Editing a nanobody against a CDI immunity protein

A lone histidine, set in a loop among acidic residues, was the landmark of this site on a CDI immunity protein domain-containing protein from Planococcaceae. The binder was a nanobody (VHH). All structures and binding effects described here were computed, and none was measured.

Target sequence: MNLAEKLQIPQELTPMYDYFSFIMKGPILFLGAMRSFSQNEGYSVDYHNCEFSNEMHPLEEDYFEDGIRFSIDISHAYESEVIVSLDTFYKYLSRACTFYLEIHPDDSEEIKKLLEKIRLNLNINETN

Starting nanobody: QVQLVESGGGLVQAEGSLRLSCLVSGDVSSNRVMGWYRQAPGKQREFVARIRGESGTKYADSVRGRFTISKDNSKKTLYLQMGSLQPEDTAVYYCRLASGRDYWGQGTQVTVSS

Predicted starting complex, target first:
Amino acid sequence: MNLAEKLQIPQELTPMYDYFSFIMKGPILFLGAMRSFSQNEGYSVDYHNCEFSNEMHPLEEDYFEDGIRFSIDISHAYESEVIVSLDTFYKYLSRACTFYLEIHPDDSEEIKKLLEKIRLNLNINETN
Amino acid sequence: QVQLVESGGGLVQAEGSLRLSCLVSGDVSSNRVMGWYRQAPGKQREFVARIRGESGTKYADSVRGRFTISKDNSKKTLYLQMGSLQPEDTAVYYCRLASGRDYWGQGTQVTVSS
């Protein structure tokens, strides 16, 4: 099963899919992103951006109050962006981690520890 | 523990150029949001430019095309290249780093004479 079939990210959230697809290229990128996320910070590499709202300053012209923004920073066409809720972010990040561990099973302990820290830091609660 | 020290300000004639630097000390990941802000006398502080890592730049409309933000992670230094300077750019320029909280430098004065 390929990444798209595992994630099942809706087409309106394509910038988030593109981001996860890019960092899935290897452990340096994926673990780098996970470690940043576990500190309530985004991770941007190459033209792919993930920004947490807590990193924004209200004086910035593209300020957003809540959520996590995914975008591609292309100098001539910067129209591919989406802001997702923390719950949506965690949902699809969790699926990305599952897919990552199918490829890199030796990272299981670190990924699970980081994902739990992210869940706690983002205050994501399980349903009863 | 994290400190930001701005430098490179000074007096320059209109249409001139300056390069501001912001040195980051302390253990901070290179993939943090940094930016430049400025405050003219009697005015509120305003946004100038933002960068994450070495890309992902944004600019205030008033400086777009004249200023360039960049970062050299090996030197832990944020830069602002300011060109086509006008008297309206006269301000104290502040470096910001977002890492769990906001860190600010003490500022560097830029004065543009007509």

Residues were numbered sequentially along each chain, without an antibody numbering scheme. At the outset, the histidine, target H57, lay against binder Y37, R96 and W104. Each step made one edit to the parent sequence, meaning the best design up to that point.

1. The edit D102→R reversed the charge of a binder CDR3 residue that only grazed target H57. The result was a large predicted loss. The complex could not be modelled with confidence, so there were no contacts to explain why, and D102 stayed.

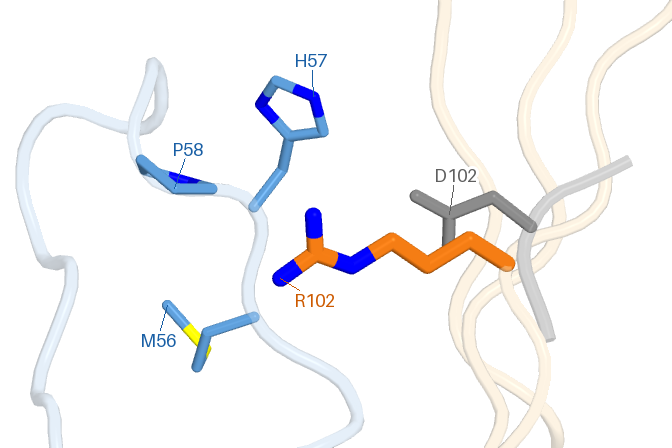
Binder edit D102→R near target M56, H57 and P58, with the old side chain in gray, the new one in orange and target residues in blue. Only one of the repeated predictions is pictured each time, with dashes for its possible hydrogen bonds; the description keeps to bonds found in a majority of the models.

2. Also in CDR3, A98→I enlarged a side chain that had marginal contact with target E55. Predicted binding was much weaker. No reliable binding arrangement emerged; a branched side chain may have been too bulky here, although that remained a guess. The parent sequence kept A98.

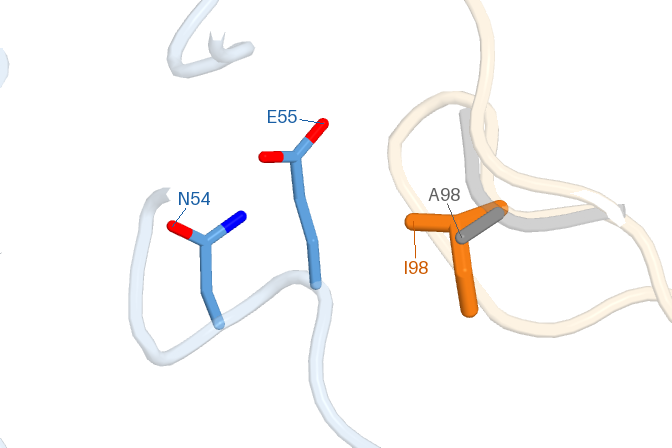
Binder edit A98→I beside target N54 and E55.

3. In CDR2, G56→Y put an aromatic side chain on a glycine that had brushed target N49. Predicted affinity was higher, and the edit entered the parent sequence. Y56 lay against target S44, N49 and E51 and hydrogen-bonded to E51 and S71. The ring probably covered strand surface that glycine had left open, while its hydroxyl suited the polar residues there.

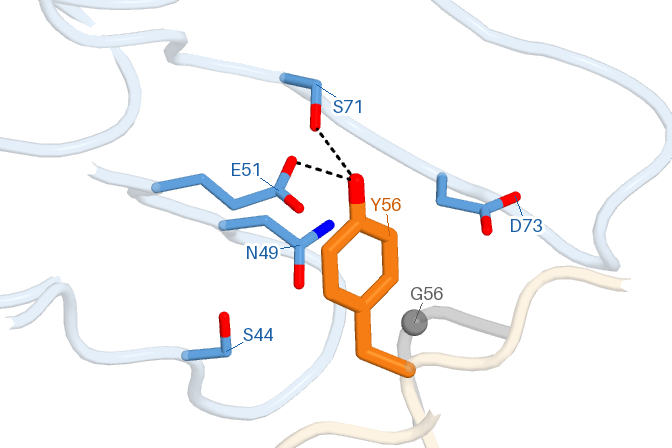
Binder edit G56→Y with target S44, N49, E51, S71 and D73.

4. The CDR1 edit V33→P replaced a valine resting against target E55. It brought a predicted gain and was carried forward. Proline kept that contact, while neighbouring binder R32 gained a salt bridge to target E55 and a hydrogen bond to the backbone of target G42. The ring may have fitted this spot better or favourably shaped the loop; the added bonds were not necessarily the cause.

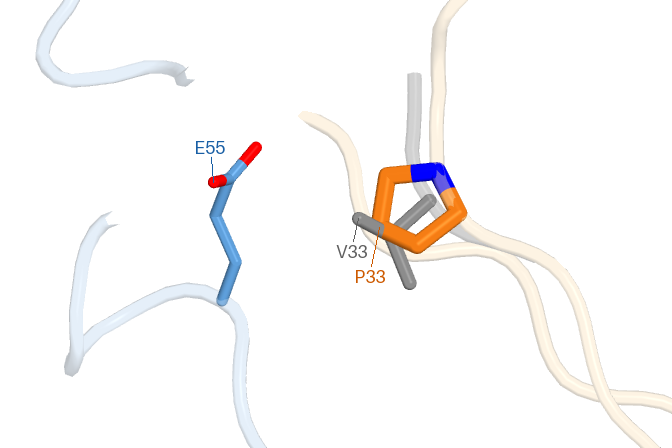
Binder edit V33→P next to target E55.

5. R32→A trimmed that CDR1 arginine, which lay against target E41, formed salt bridges with E41 and E55, and bonded to the G42 backbone. Predicted binding was essentially unchanged, and the parent sequence retained R32. Alanine made no lasting contact with the target, so the arginine's bonds apparently had little net value. Exposed salt bridges often barely repay the cost of displacing water and immobilising a long side chain.

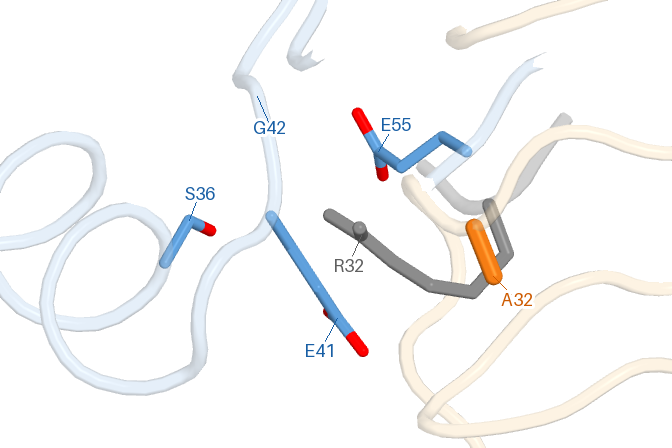
Binder edit R32→A with target S36, E41, G42 and E55.

6. Y56→N exchanged the CDR2 tyrosine for a small amide. In the current parent sequence, the tyrosine touched target N49 and D73 and hydrogen-bonded to E51 and S71. The edit was predicted to impair binding and was dropped. Asparagine still met N49 and made a hydrogen bond to D73, but the bonds to E51 and S71 were gone, as was a salt bridge from binder K58 to target E79. New bridges from binder R52 and R64 to target E51 and E61, respectively, apparently could not make up for the tyrosine's reach and surface.

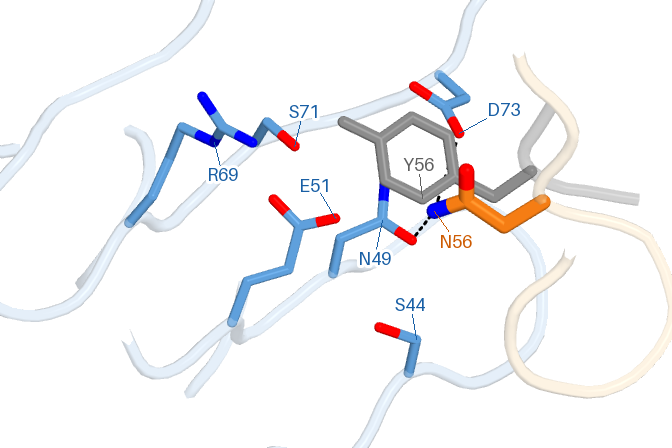
Binder edit Y56→N among target residues including N49, E51, S71 and D73.

7. Y56→D placed a carboxylate at the same position, where tyrosine contacted target N49, E51, S71 and D73. Predicted affinity was far lower, so Y56 remained. Aspartate touched N49 but sat close to the negative charges of target E51 and D73. Binder N31 and R52 also lost contacts with target S44. Since the similarly sized asparagine had cost less, charge repulsion was the likely extra penalty.

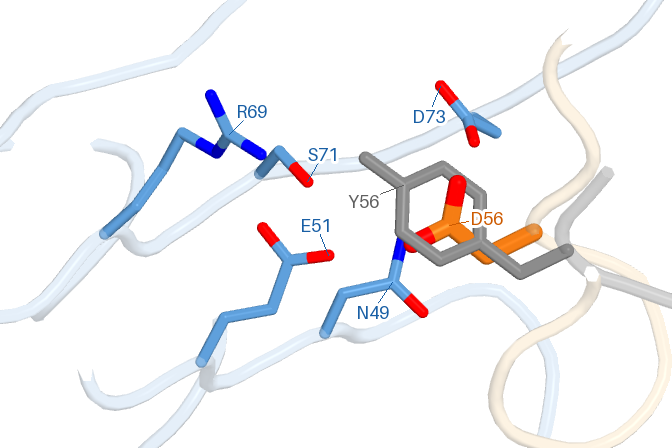
Binder edit Y56→D with target N49, E51, R69, S71 and D73.

8. In CDR1, P33→H substituted an imidazole ring for the proline lying against target E55. There was no clear predicted gain or loss, and P33 stayed. Histidine kept the E55 contact and hydrogen-bonded to target E60, while binder Y37 lost its own bond to E60, perhaps an even trade. Binder R32 also lost its bonds to target G42 and E55, again suggesting that they mattered little.

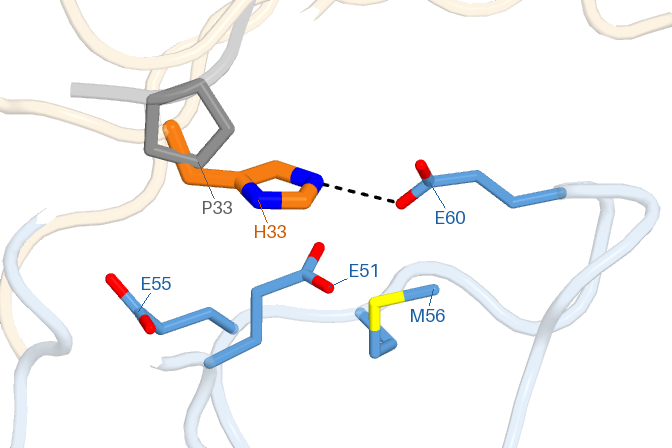
Binder edit P33→H near target E51, E55, M56 and E60.

9. R52→Y changed a CDR2 arginine that rested on target S44 and E51 and formed a salt bridge with E55. Predicted binding was far weaker, and the edit was discarded. Tyrosine touched and hydrogen-bonded to E51 but did not replace the S44 contact or the salt bridge. Binder N31 also lost contact with target Y43. A rigid, neutral ring seemed a poor substitute for a flexible cation beside these glutamates.

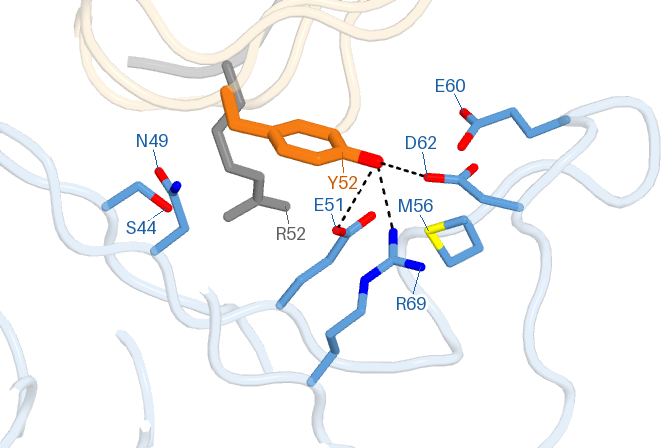
Binder edit R52→Y among target residues including S44, N49, E51 and E60.

10. P33→Q introduced a flexible amide where the binder's proline met target E55. A predicted loss followed, leaving the parent sequence as it was. Glutamine hydrogen-bonded to the E55 backbone but no longer nestled against that residue. Binder R32 lost the same bonds as with histidine, so those alone could not explain the result. The missing close contact with E55, which both proline and histidine supplied, was a likelier cause.

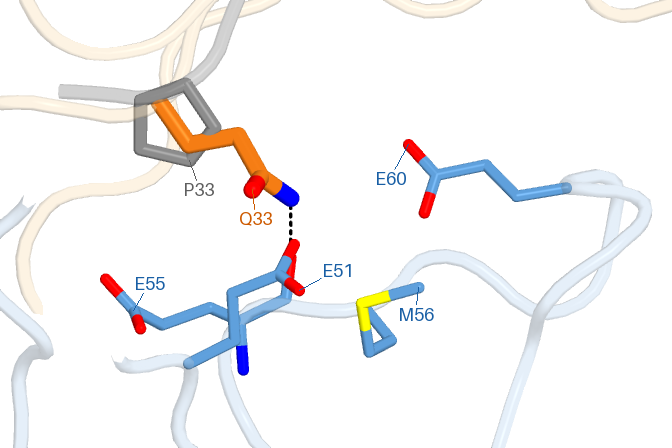
Binder edit P33→Q near target E51, E55, M56 and E60.

11. In CDR3, R96→L replaced an arginine that lay against target H57, hydrogen-bonded to the E55 backbone and formed a salt bridge with E60. This was predicted to impair binding severely, and R96 was retained. Leucine preserved the H57 contact but could make neither polar interaction. Nearby contacts shifted too, with binder F47 losing target L59 and gaining target E61. Hydrophobic contact with the histidine appeared insufficient without arginine's charge and hydrogen bond donors.

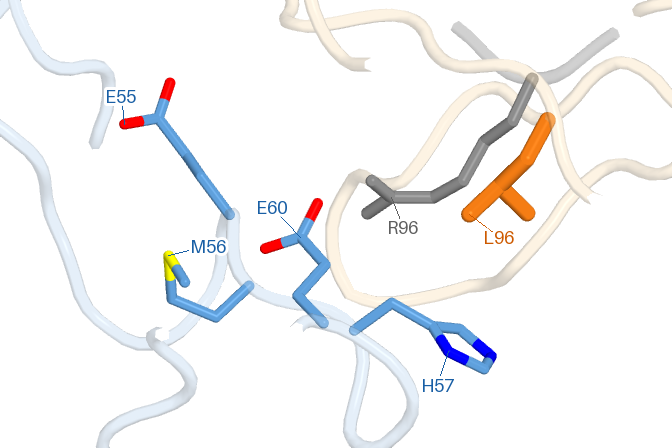
Binder edit R96→L with target E55, M56, H57 and E60.

12. R52→H put a shorter, mostly neutral side chain in place of the CDR2 arginine that touched target S44 and E51 and paired with E55. Predicted affinity was lower, so R52 stayed. Like tyrosine, histidine touched and hydrogen-bonded to E51 without engaging S44 or E55, which again pointed to a need for length and positive charge. Its own contacts did not explain why it cost less than tyrosine.

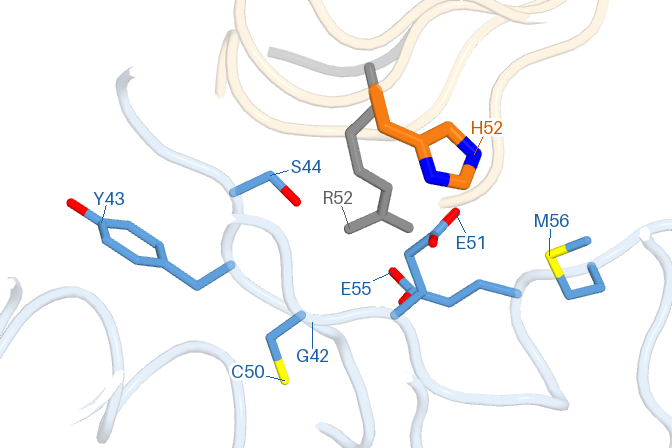
Binder edit R52→H among target residues including G42, S44, E51 and E55.

13. N31→G removed a CDR1 side chain that leaned on target Y43, at a residue hydrogen-bonded to the backbone of target S44. Predicted binding was weaker, and the edit was not kept. Glycine had no persistent target contact, although binder R52 and R64 gained salt bridges to target E51 and E61, respectively. Asparagine probably helped fasten CDR1 to this strand, and glycine may also have loosened the loop.

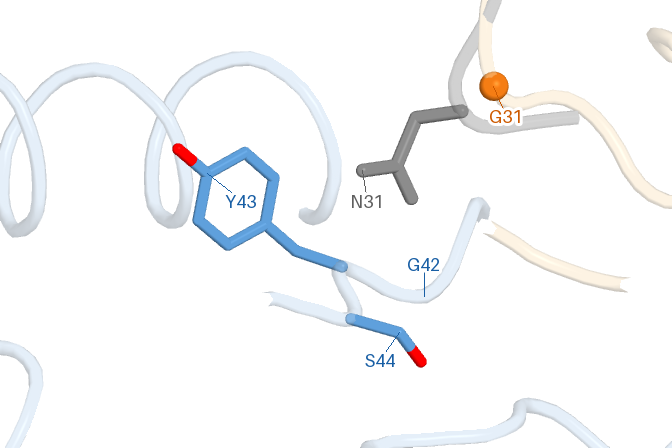
Binder edit N31→G beside target G42, Y43 and S44.

14. G53→I added a branched hydrophobic side chain to a CDR2 glycine that scarcely reached target S44. The edit was predicted to improve binding and joined the parent sequence. Isoleucine settled against target S44 and V45, while binder S55 gained contact with target Y47 and a hydrogen bond to the D46 backbone. A closer fit along this stretch probably outweighed the loss of a hydrogen bond from binder S99 to target E41.

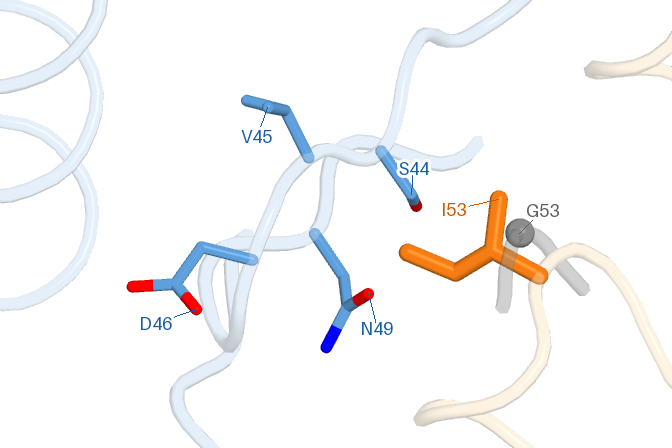
Binder edit G53→I with target S44, V45, D46 and N49.

15. R52→T shortened the CDR2 arginine, which now lay against target G42 and S44, hydrogen-bonded to the G42 backbone and still paired with E55. The predicted loss was large, and R52 remained. The nanobody could not be placed reliably on the target, so no new contacts could be read. Loss of reach and charge was a plausible cause, consistent with the tyrosine and histidine results.

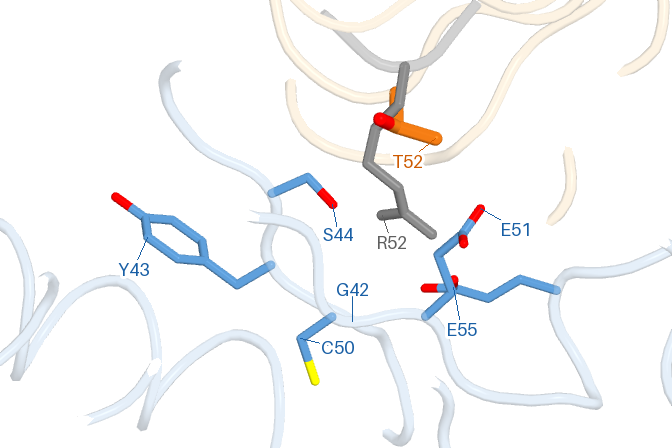
Binder edit R52→T among target residues including G42, S44, E51 and E55.

The best design carried V33→P, G53→I and G56→Y. Its predicted binding was much stronger than that of the starting nanobody, and its interface was modelled with confidence.

Final nanobody: QVQLVESGGGLVQAEGSLRLSCLVSGDVSSNRPMGWYRQAPGKQREFVARIRIESYTKYADSVRGRFTISKDNSKKTLYLQMGSLQPEDTAVYYCRLASGRDYWGQGTQVTVSS

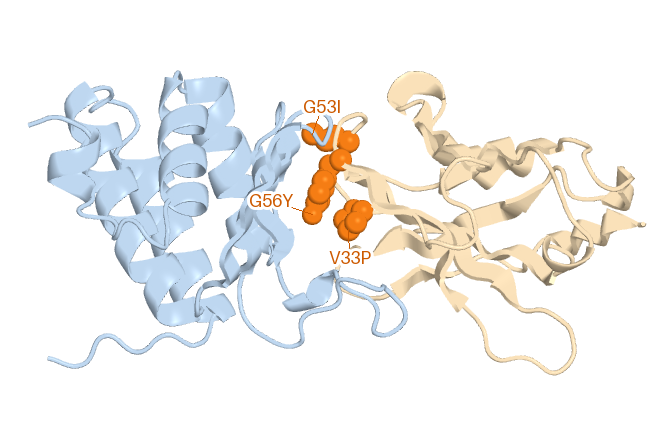
The whole final complex, with the target in pale blue, the binder in pale orange and side chains that differ from the start as orange spheres.

Against this acidic site, the predictions favoured long, positive side chains at two binder positions: R52, paired with target E55, and R96, which lay against target H57 and paired with E60. Along the target's strands they favoured tyrosine at binder position 56, for its broad ring and hydrogen bonding, isoleucine at 53, and asparagine over glycine at 31. Position 33 did best with a ring, proline or histidine, resting on target E55, whereas position 32 tolerated alanine. Binder Y37, F47 and W104 covered the target's histidine loop, and binder R50 bridged target E51, E60 and D62, but these positions went untested.

The predictions argued against neutral replacements for R52 or R96, short side chains at 56 (above all an acidic one), and glutamine at 33. Added bulk or positive charge was no general recipe either: isoleucine at 98 and arginine at 102 both brought large predicted losses, at CDR3 positions that had made only slight contact with the target.